The target is a prophage protein.

Target sequence: MSTPLKMELLIDGKKQTFTESFIPAGRILDALDLIETDNSDRKLRDVFEERVAFLAKVFTNPLATTEAIWNGFNAIDFDDRTFAIICKVAGVNPKKLQMATTPE

Starting binder sequence: DEEEEIINSALYVTFLAQSAIWKIRAGQVSKEKIEELKKDIKEVIKEVEKALKKKFPKNEARLKRLLKALEKLLKEIQ

Structure prediction before any mutation:
Amino acid sequence: MSTPLKMELLIDGKKQTFTESFIPAGRILDALDLIETDNSDRKLRDVFEERVAFLAKVFTNPLATTEAIWNGFNAIDFDDRTFAIICKVAGVNPKKLQMATTPE
Amino acid sequence: DEEEEIINSALYVTFLAQSAIWKIRAGQVSKEKIEELKKDIKEVIKEVEKALKKKFPKNEARLKRLLKALEKLLKEIQ
Repeated sequence: MSTPLKMELLIDGKKQTFTESFIPAGRILDALDLIETDNSDRKLRDVFEERVAFLAKVFTNPLATTEAIWNGFNAIDFDDRTFAIICKVAGVNPKKLQMATTPE
Repeated sequence: DEEEEIINSALYVTFLAQSAIWKIRAGQVSKEKIEELKKDIKEVIKEVEKALKKKFPKNEARLKRLLKALEKLLKEIQ
């Protein structure tokens, strides 16, 4: 039914994958808050800190700390990878808008 | 339901645009990708406006908020 949520981090030079099969529904609200927040006048650091705090809350393995998350993502793809995880928790699909919706 | 799919698209494009703004302001996004993003925003605005024209939309307040956010984002990436 659902694909388990995964987050891959580099820890001590080795790739480690964290998996969550059960995610409390409250994390959907947390993810939607991140998506819907107006960030236009915010510092990028503050926005990214909120994403990291969210990930540390979603992934319950005690090794998935905020420090491990900051250190374990490649800076080059941190934005894209955290974006994808947040969307997946929120149930927001990266679909193209379908023009098959009938005009009314 | 159709309204939920429109909200999904609006949320996705809103988040995508917000993530892109910092890169755009830093000059790290090609003009071609900027135009693609503008096109995606405009398409979603059209769909949200269509949903708001229905009598008694389930999510009228949320659709109105998303419309305003999308219009603001479109203006900011001009």

Every structure and every effect on binding described here is computed, not measured.

The first candidate carries E2A and F15Y, both in the binder's first helix, and there is reason to expect weaker binding. Position 2 stays clear of the target either way. F15 nestles among the target's I35, R51, F83, I86 and C87, and tyrosine keeps those neighbors while adding a hydrogen bond to R51. However, the binder's S19 trades R51 for the target's D79, and its Y12 loses the target's C87 and V92. The extra hydroxyl may disturb more than it adds. The starting design remains the incumbent, the best design so far.

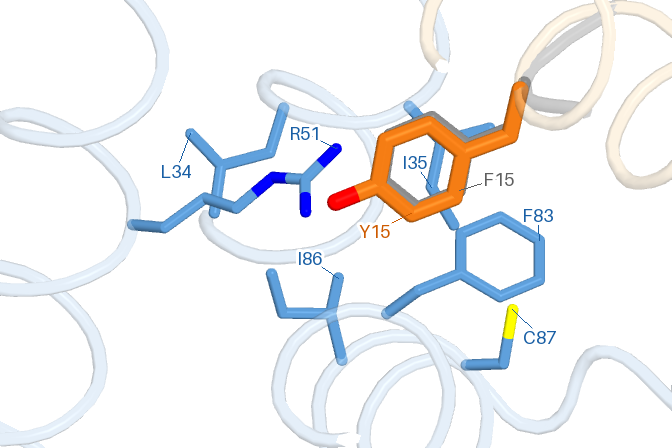
F15Y beside the target's I35, R51, F83, I86 and C87, with the old side chain in gray, the new one in orange and target residues in blue. Each close-up shows one of several predicted models, with close polar atoms joined by dashes; a bond that most other predictions lack is treated as absent in the text.

Versus the incumbent, F15G is predicted to bind worse. Glycine has no side chain to fill the space the ring occupied, and it only grazes the target's I35 and F83. The lost hydrophobic packing is a likely cause, though glycine also tends to loosen a helix. F15 stays.

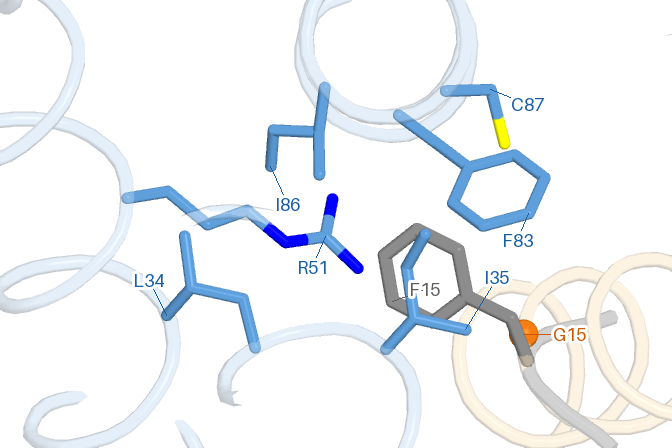
F15G with the target's I35, R51, F83, I86 and C87.

Introducing Q18K in helix 1 and V44Y in helix 2 lowers the predicted affinity. Q18 hydrogen-bonds to the target's N39 and the backbone of T37, whereas lysine reaches the backbones of I35 and T37 and gives up N39. Y44 improves on valine's faint contact with the target's L97 and bonds to the backbone of K95. Losing N39 may outweigh those gains, but the two effects cannot be separated. Neither mutation is kept.

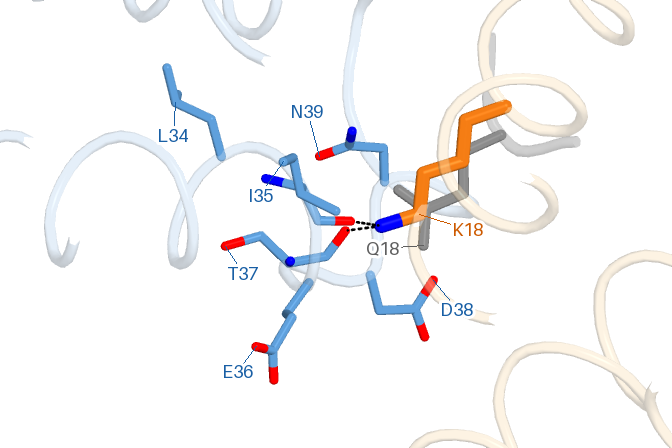
Q18K with the target's residues L34 through N39.

There is reason to expect that Q18N makes binding much stronger. Asparagine offers the same amide as glutamine on a side chain one carbon shorter, and it hydrogen-bonds to the backbones of the target's T37 and N39. The binder's I21 and E76 also come to rest against the target's S40. The shorter reach plausibly lets this target loop sit closer to the binder. This candidate becomes the incumbent.

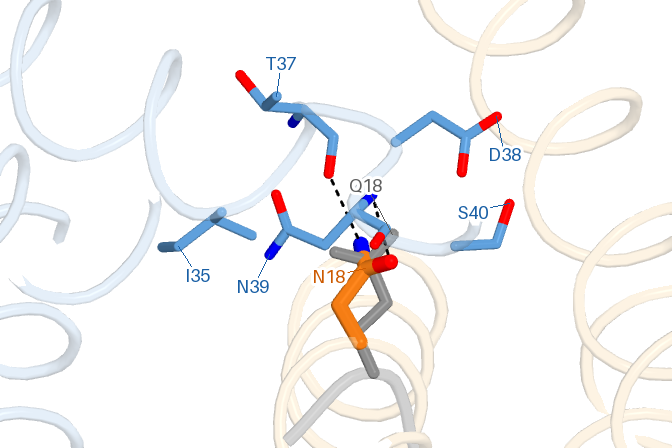
Q18N with the target's I35, T37, D38, N39 and S40.

Against that incumbent, T14D in helix 1 with L66H in helix 3 binds worse in the model. T14 only brushed the target's I35, and neither new residue makes lasting contact. Yet the binder's N18 loses its bond to the target's T37, and I21 and E76 leave S40. The harm looks indirect, perhaps from a charge near a hydrophobic patch or from poorer packing within the binder. Both mutations are dropped.

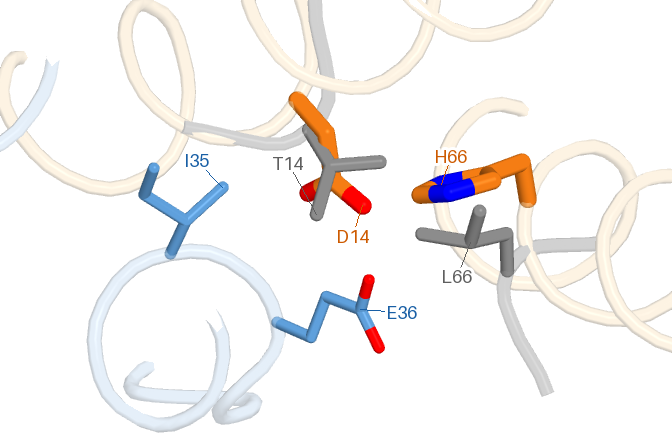
T14D and L66H with the target's I35 and E36.

Introducing E47F in helix 2 and A69K in helix 3 raises the computed affinity. Neither original residue engaged the target. Now F47 lies against L97, Q98 and M99 in the target's C-terminal tail, a stretch with greasy side chains that suit an aromatic ring, while K69 leans on the target's E36 and bonds to its backbone. The binder's S9 and Y12 gain tail contacts too. Either mutation could be responsible, and both join the incumbent.

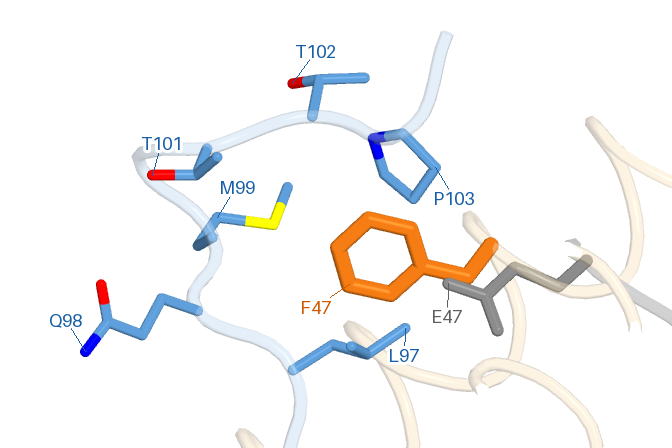
E47F with the target's L97, Q98, M99 and nearby tail residues.

The pairing of F15R with K50E, in helix 2, is expected to make binding much weaker. The model cannot place this binder reliably, so there are no new contacts to read. K50 only skimmed the target's E104. The likelier culprit is arginine, which would bring a positive charge into a largely hydrophobic pocket beside the target's own R51. The incumbent holds.

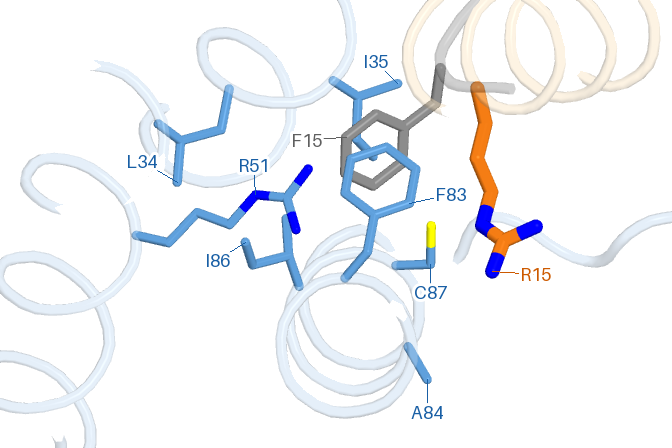
F15R with the target's I35, R51, F83, I86 and C87.

Tried on the current incumbent, F15G is predicted to bind far worse. Glycine again makes only glancing contact with the target's I35 and F83, and the binder's S19 loses its hold on F83 as well. The gains made elsewhere apparently do not cover for the missing ring, so F15 remains.

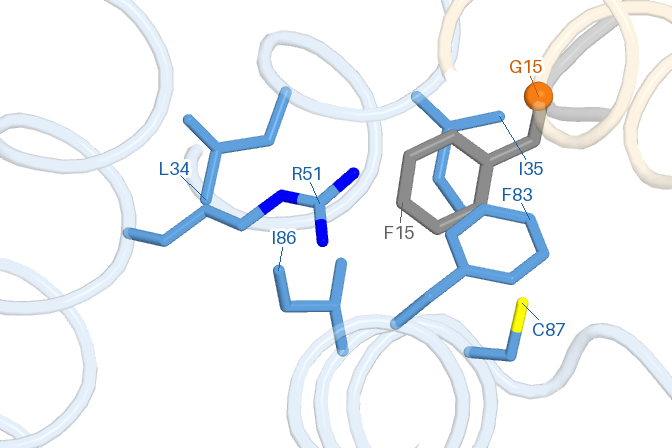
F15G with the target's L34, I35, R51, F83, I86 and C87.

Introducing E2M and R25P, both in helix 1, sharply lowers the predicted affinity. Position 2 still has no partner. R25 rested on the target's S40 and hydrogen-bonded to its backbone, and proline does neither. Proline also lacks the backbone NH that helical hydrogen bonding uses, making it the more plausible source of trouble. The candidate is set aside.

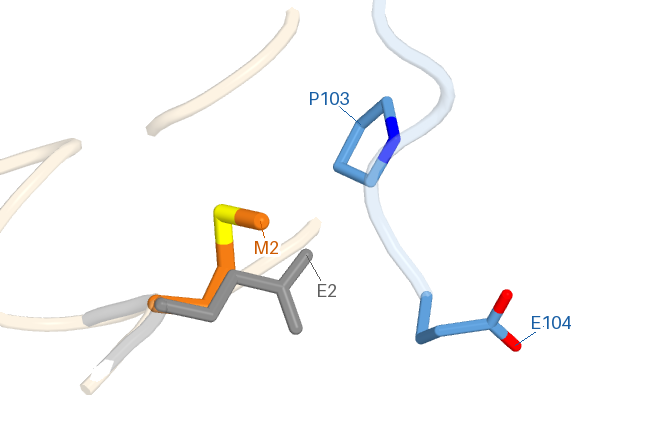
E2M with the target's P103 and E104.

There is reason to expect that N8K with L16P, also in helix 1, weakens binding greatly. N8 sat against the target's V92 and N93 and bonded to the N93 backbone, while L16 touched F83. With the mutations, no trustworthy arrangement of the complex emerges. A proline midway along the main binding helix could well distort it, though lysine may contribute. Neither is kept.

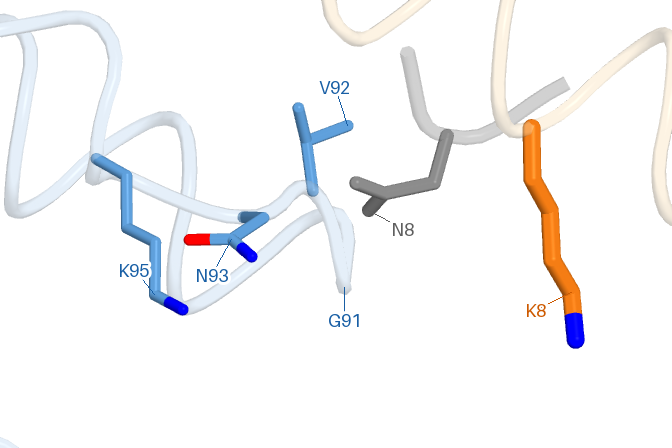
N8K with the target's G91, V92, N93 and K95.

Versus the incumbent, F15G combined with W22L binds about equally well in the prediction. G15 leaves the pocket as empty as before. Further along helix 1, however, tryptophan touched only the target's L44, and the smaller leucine fits against N39, S40, R42 and L44. Since F15G alone was predicted to be very costly in this same design, W22L appears to make up the difference. The tie leaves the incumbent in place.

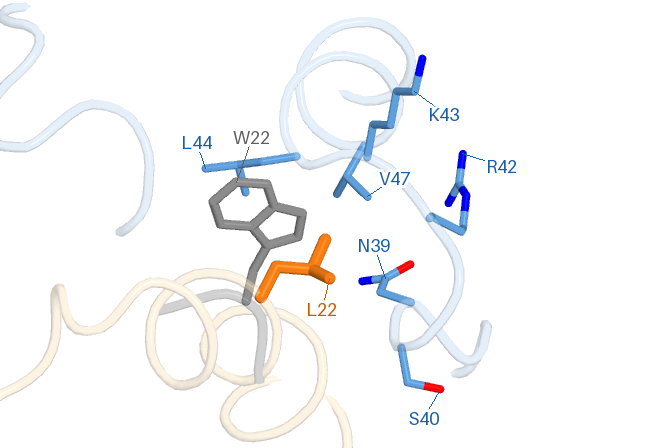
W22L with the target's N39, S40, R42 and L44.

Introducing E43D into helix 2 keeps the modelled affinity about where it was. Glutamate lay against the target's M99. Aspartate retains that contact and the negative charge, and adds Q98 and a hydrogen bond to the M99 backbone. These extra contacts bring no clear benefit, and E43 stays.

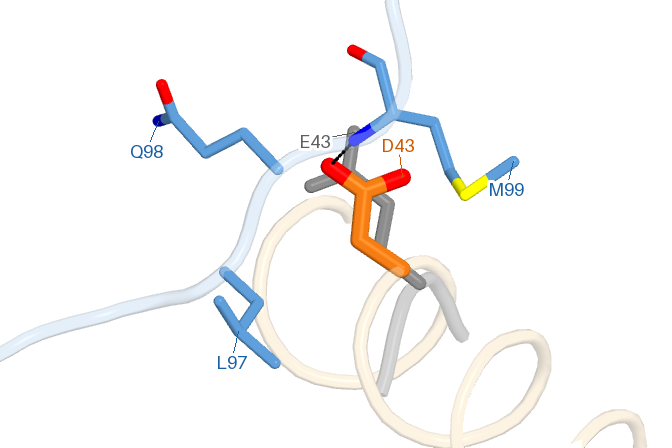
E43D with the target's L97, Q98 and M99.

Two helix 1 mutations, E5L and S19F, are expected to make binding much weaker. L5 firms up a faint contact with the target's L97. S19 hydrogen-bonded to the target's R51 and touched F83, whereas phenylalanine meets L44, V47, F48 and D79 instead. The binder's I21 and R25 also stop resting on the target's S40, suggesting that the bulky ring pushes this loop away. The incumbent is unchanged.

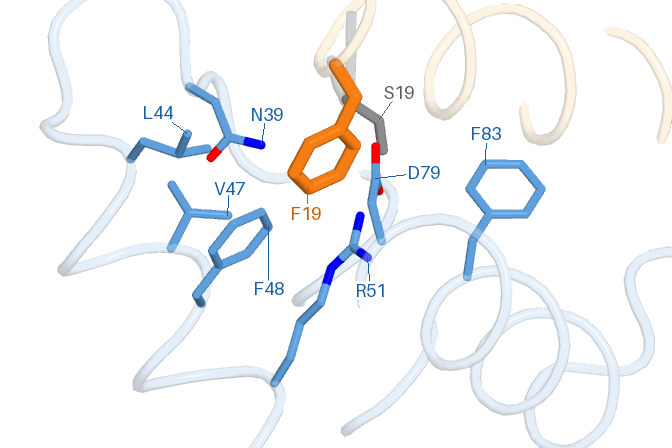
S19F with the target's L44, V47, F48, R51, D79 and F83.

Compared with the incumbent, N8W with F47V is predicted to bind far worse. Tryptophan loses asparagine's backbone bond to the target's N93 and merely brushes G91 and V92. Valine, much shorter than phenylalanine, no longer reaches L97, Q98 or M99. The binder's S9 and Y12 lose tail contacts as well, so the pair seems to loosen the hold on this whole region. Both are discarded.

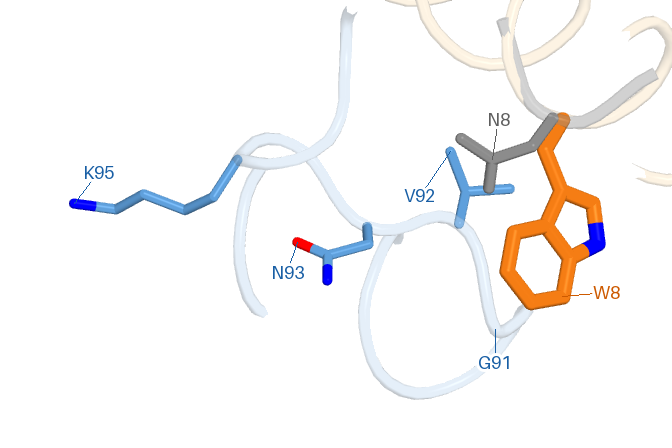
N8W with the target's G91, V92, N93 and K95.

Introducing F15L and the helix 3 mutation E76Y greatly lowers the computed affinity. Leucine keeps the target's I35 and F83 but misses R51, I86 and C87. Y76 retains glutamate's contact with the target's S40 and adds a backbone hydrogen bond, while the binder's R25 no longer leans there. A half-filled pocket would fit the glycine results, although E76Y may share the blame. The incumbent stands.

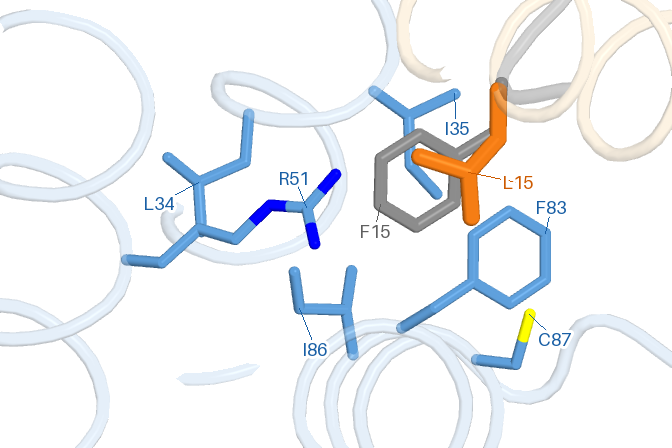
F15L with the target's I35, R51, F83, I86 and C87.

There is reason to expect that W22L with E36N, in the binder's helix 2, makes binding stronger. L22 settles against the target's S40, R42 and L44, where tryptophan reached only L44, and this time F15 still fills its pocket. The binder's E36 had only a fleeting contact with the target's K96, and N36 has none. Leucine's better fit is the likelier explanation, in line with its earlier offsetting of F15G. Both mutations enter the incumbent.

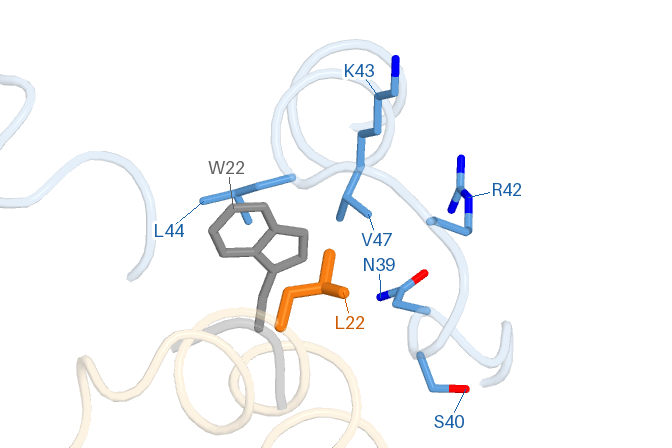
W22L with the target's S40, R42 and L44.

Versus this incumbent, F15G with I21V binds worse in the model. Glycine again vacates the pocket, and the binder's L11 and S19 lose the target's I35 and F83, respectively. Further along helix 1, valine is too short to keep isoleucine's contacts with the target's N39 and S40. Both mutations remove packing, which probably accounts for the decline, and neither is adopted.

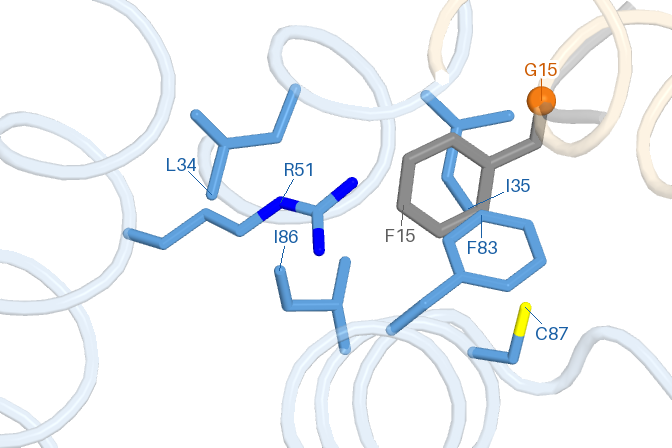
F15G with the target's I35, R51, F83, I86 and C87.

Introducing E5Q and Y12I into helix 1 steeply lowers the predicted affinity. Position 5 gives up only a marginal contact with the target's L97. Y12 spanned the target's F83, P94, K95 and K96, while isoleucine sits among V92, N93, P94 and L97 and no longer reaches F83. The binder's I6 and S9 lose their links to L97. The long aromatic side chain may be what ties the tail to the central pocket, and the incumbent keeps it.

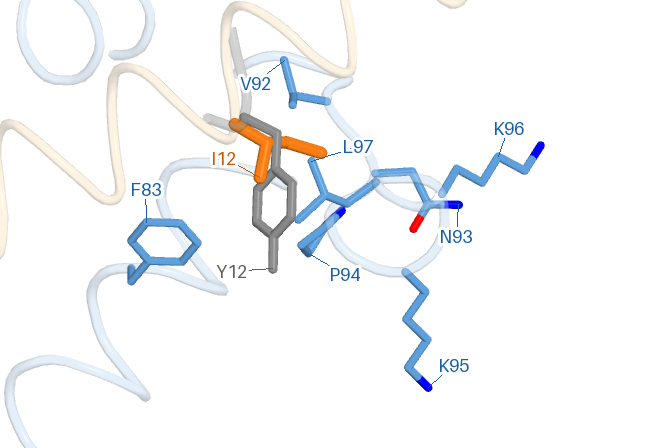
Y12I with the target's F83 and residues V92 through L97.

The best design overall carries Q18N, W22L, E36N, E47F and A69K. It has a confidently modelled interface and is predicted to bind far better than the starting binder.

Final binder sequence: DEEEEIINSALYVTFLANSAILKIRAGQVSKEKIENLKKDIKEVIKFVEKALKKKFPKNEARLKRLLKKLEKLLKEIQ

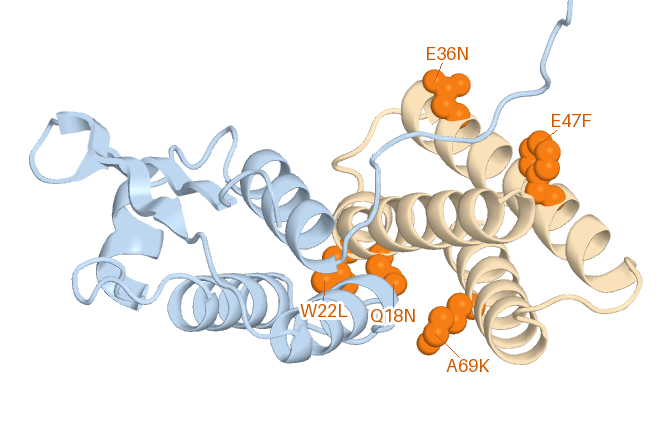
The final complex, with the target in pale blue, the binder in pale orange and side chains that differ from the start as orange spheres.

The predictions favor a binder whose first helix carries most of the interface. At its center they favor phenylalanine at position 15, filling the pocket formed by the target's I35, R51, F83, I86 and C87, flanked by tyrosine at 12 and a small hydrogen-bonding serine at 19. Toward the target's T37 to L44 stretch, the clearest preference is a short amide at 18, with aliphatic side chains at 21 and 22 and arginine at 25. Toward the tail, they favor asparagine at 8 to bond with the target's backbone and an aromatic ring at 47 against L97 and M99. Lysine at 69 may add a hold on the target's E36.

The predictions disfavor shrinking or charging position 15, adding bulk at 19, shortening 12 or 47, and placing proline in helix 1, though most of that evidence comes from paired mutations. Extra contacts alone are a poor guide, since several candidates gain some without any improvement in predicted binding.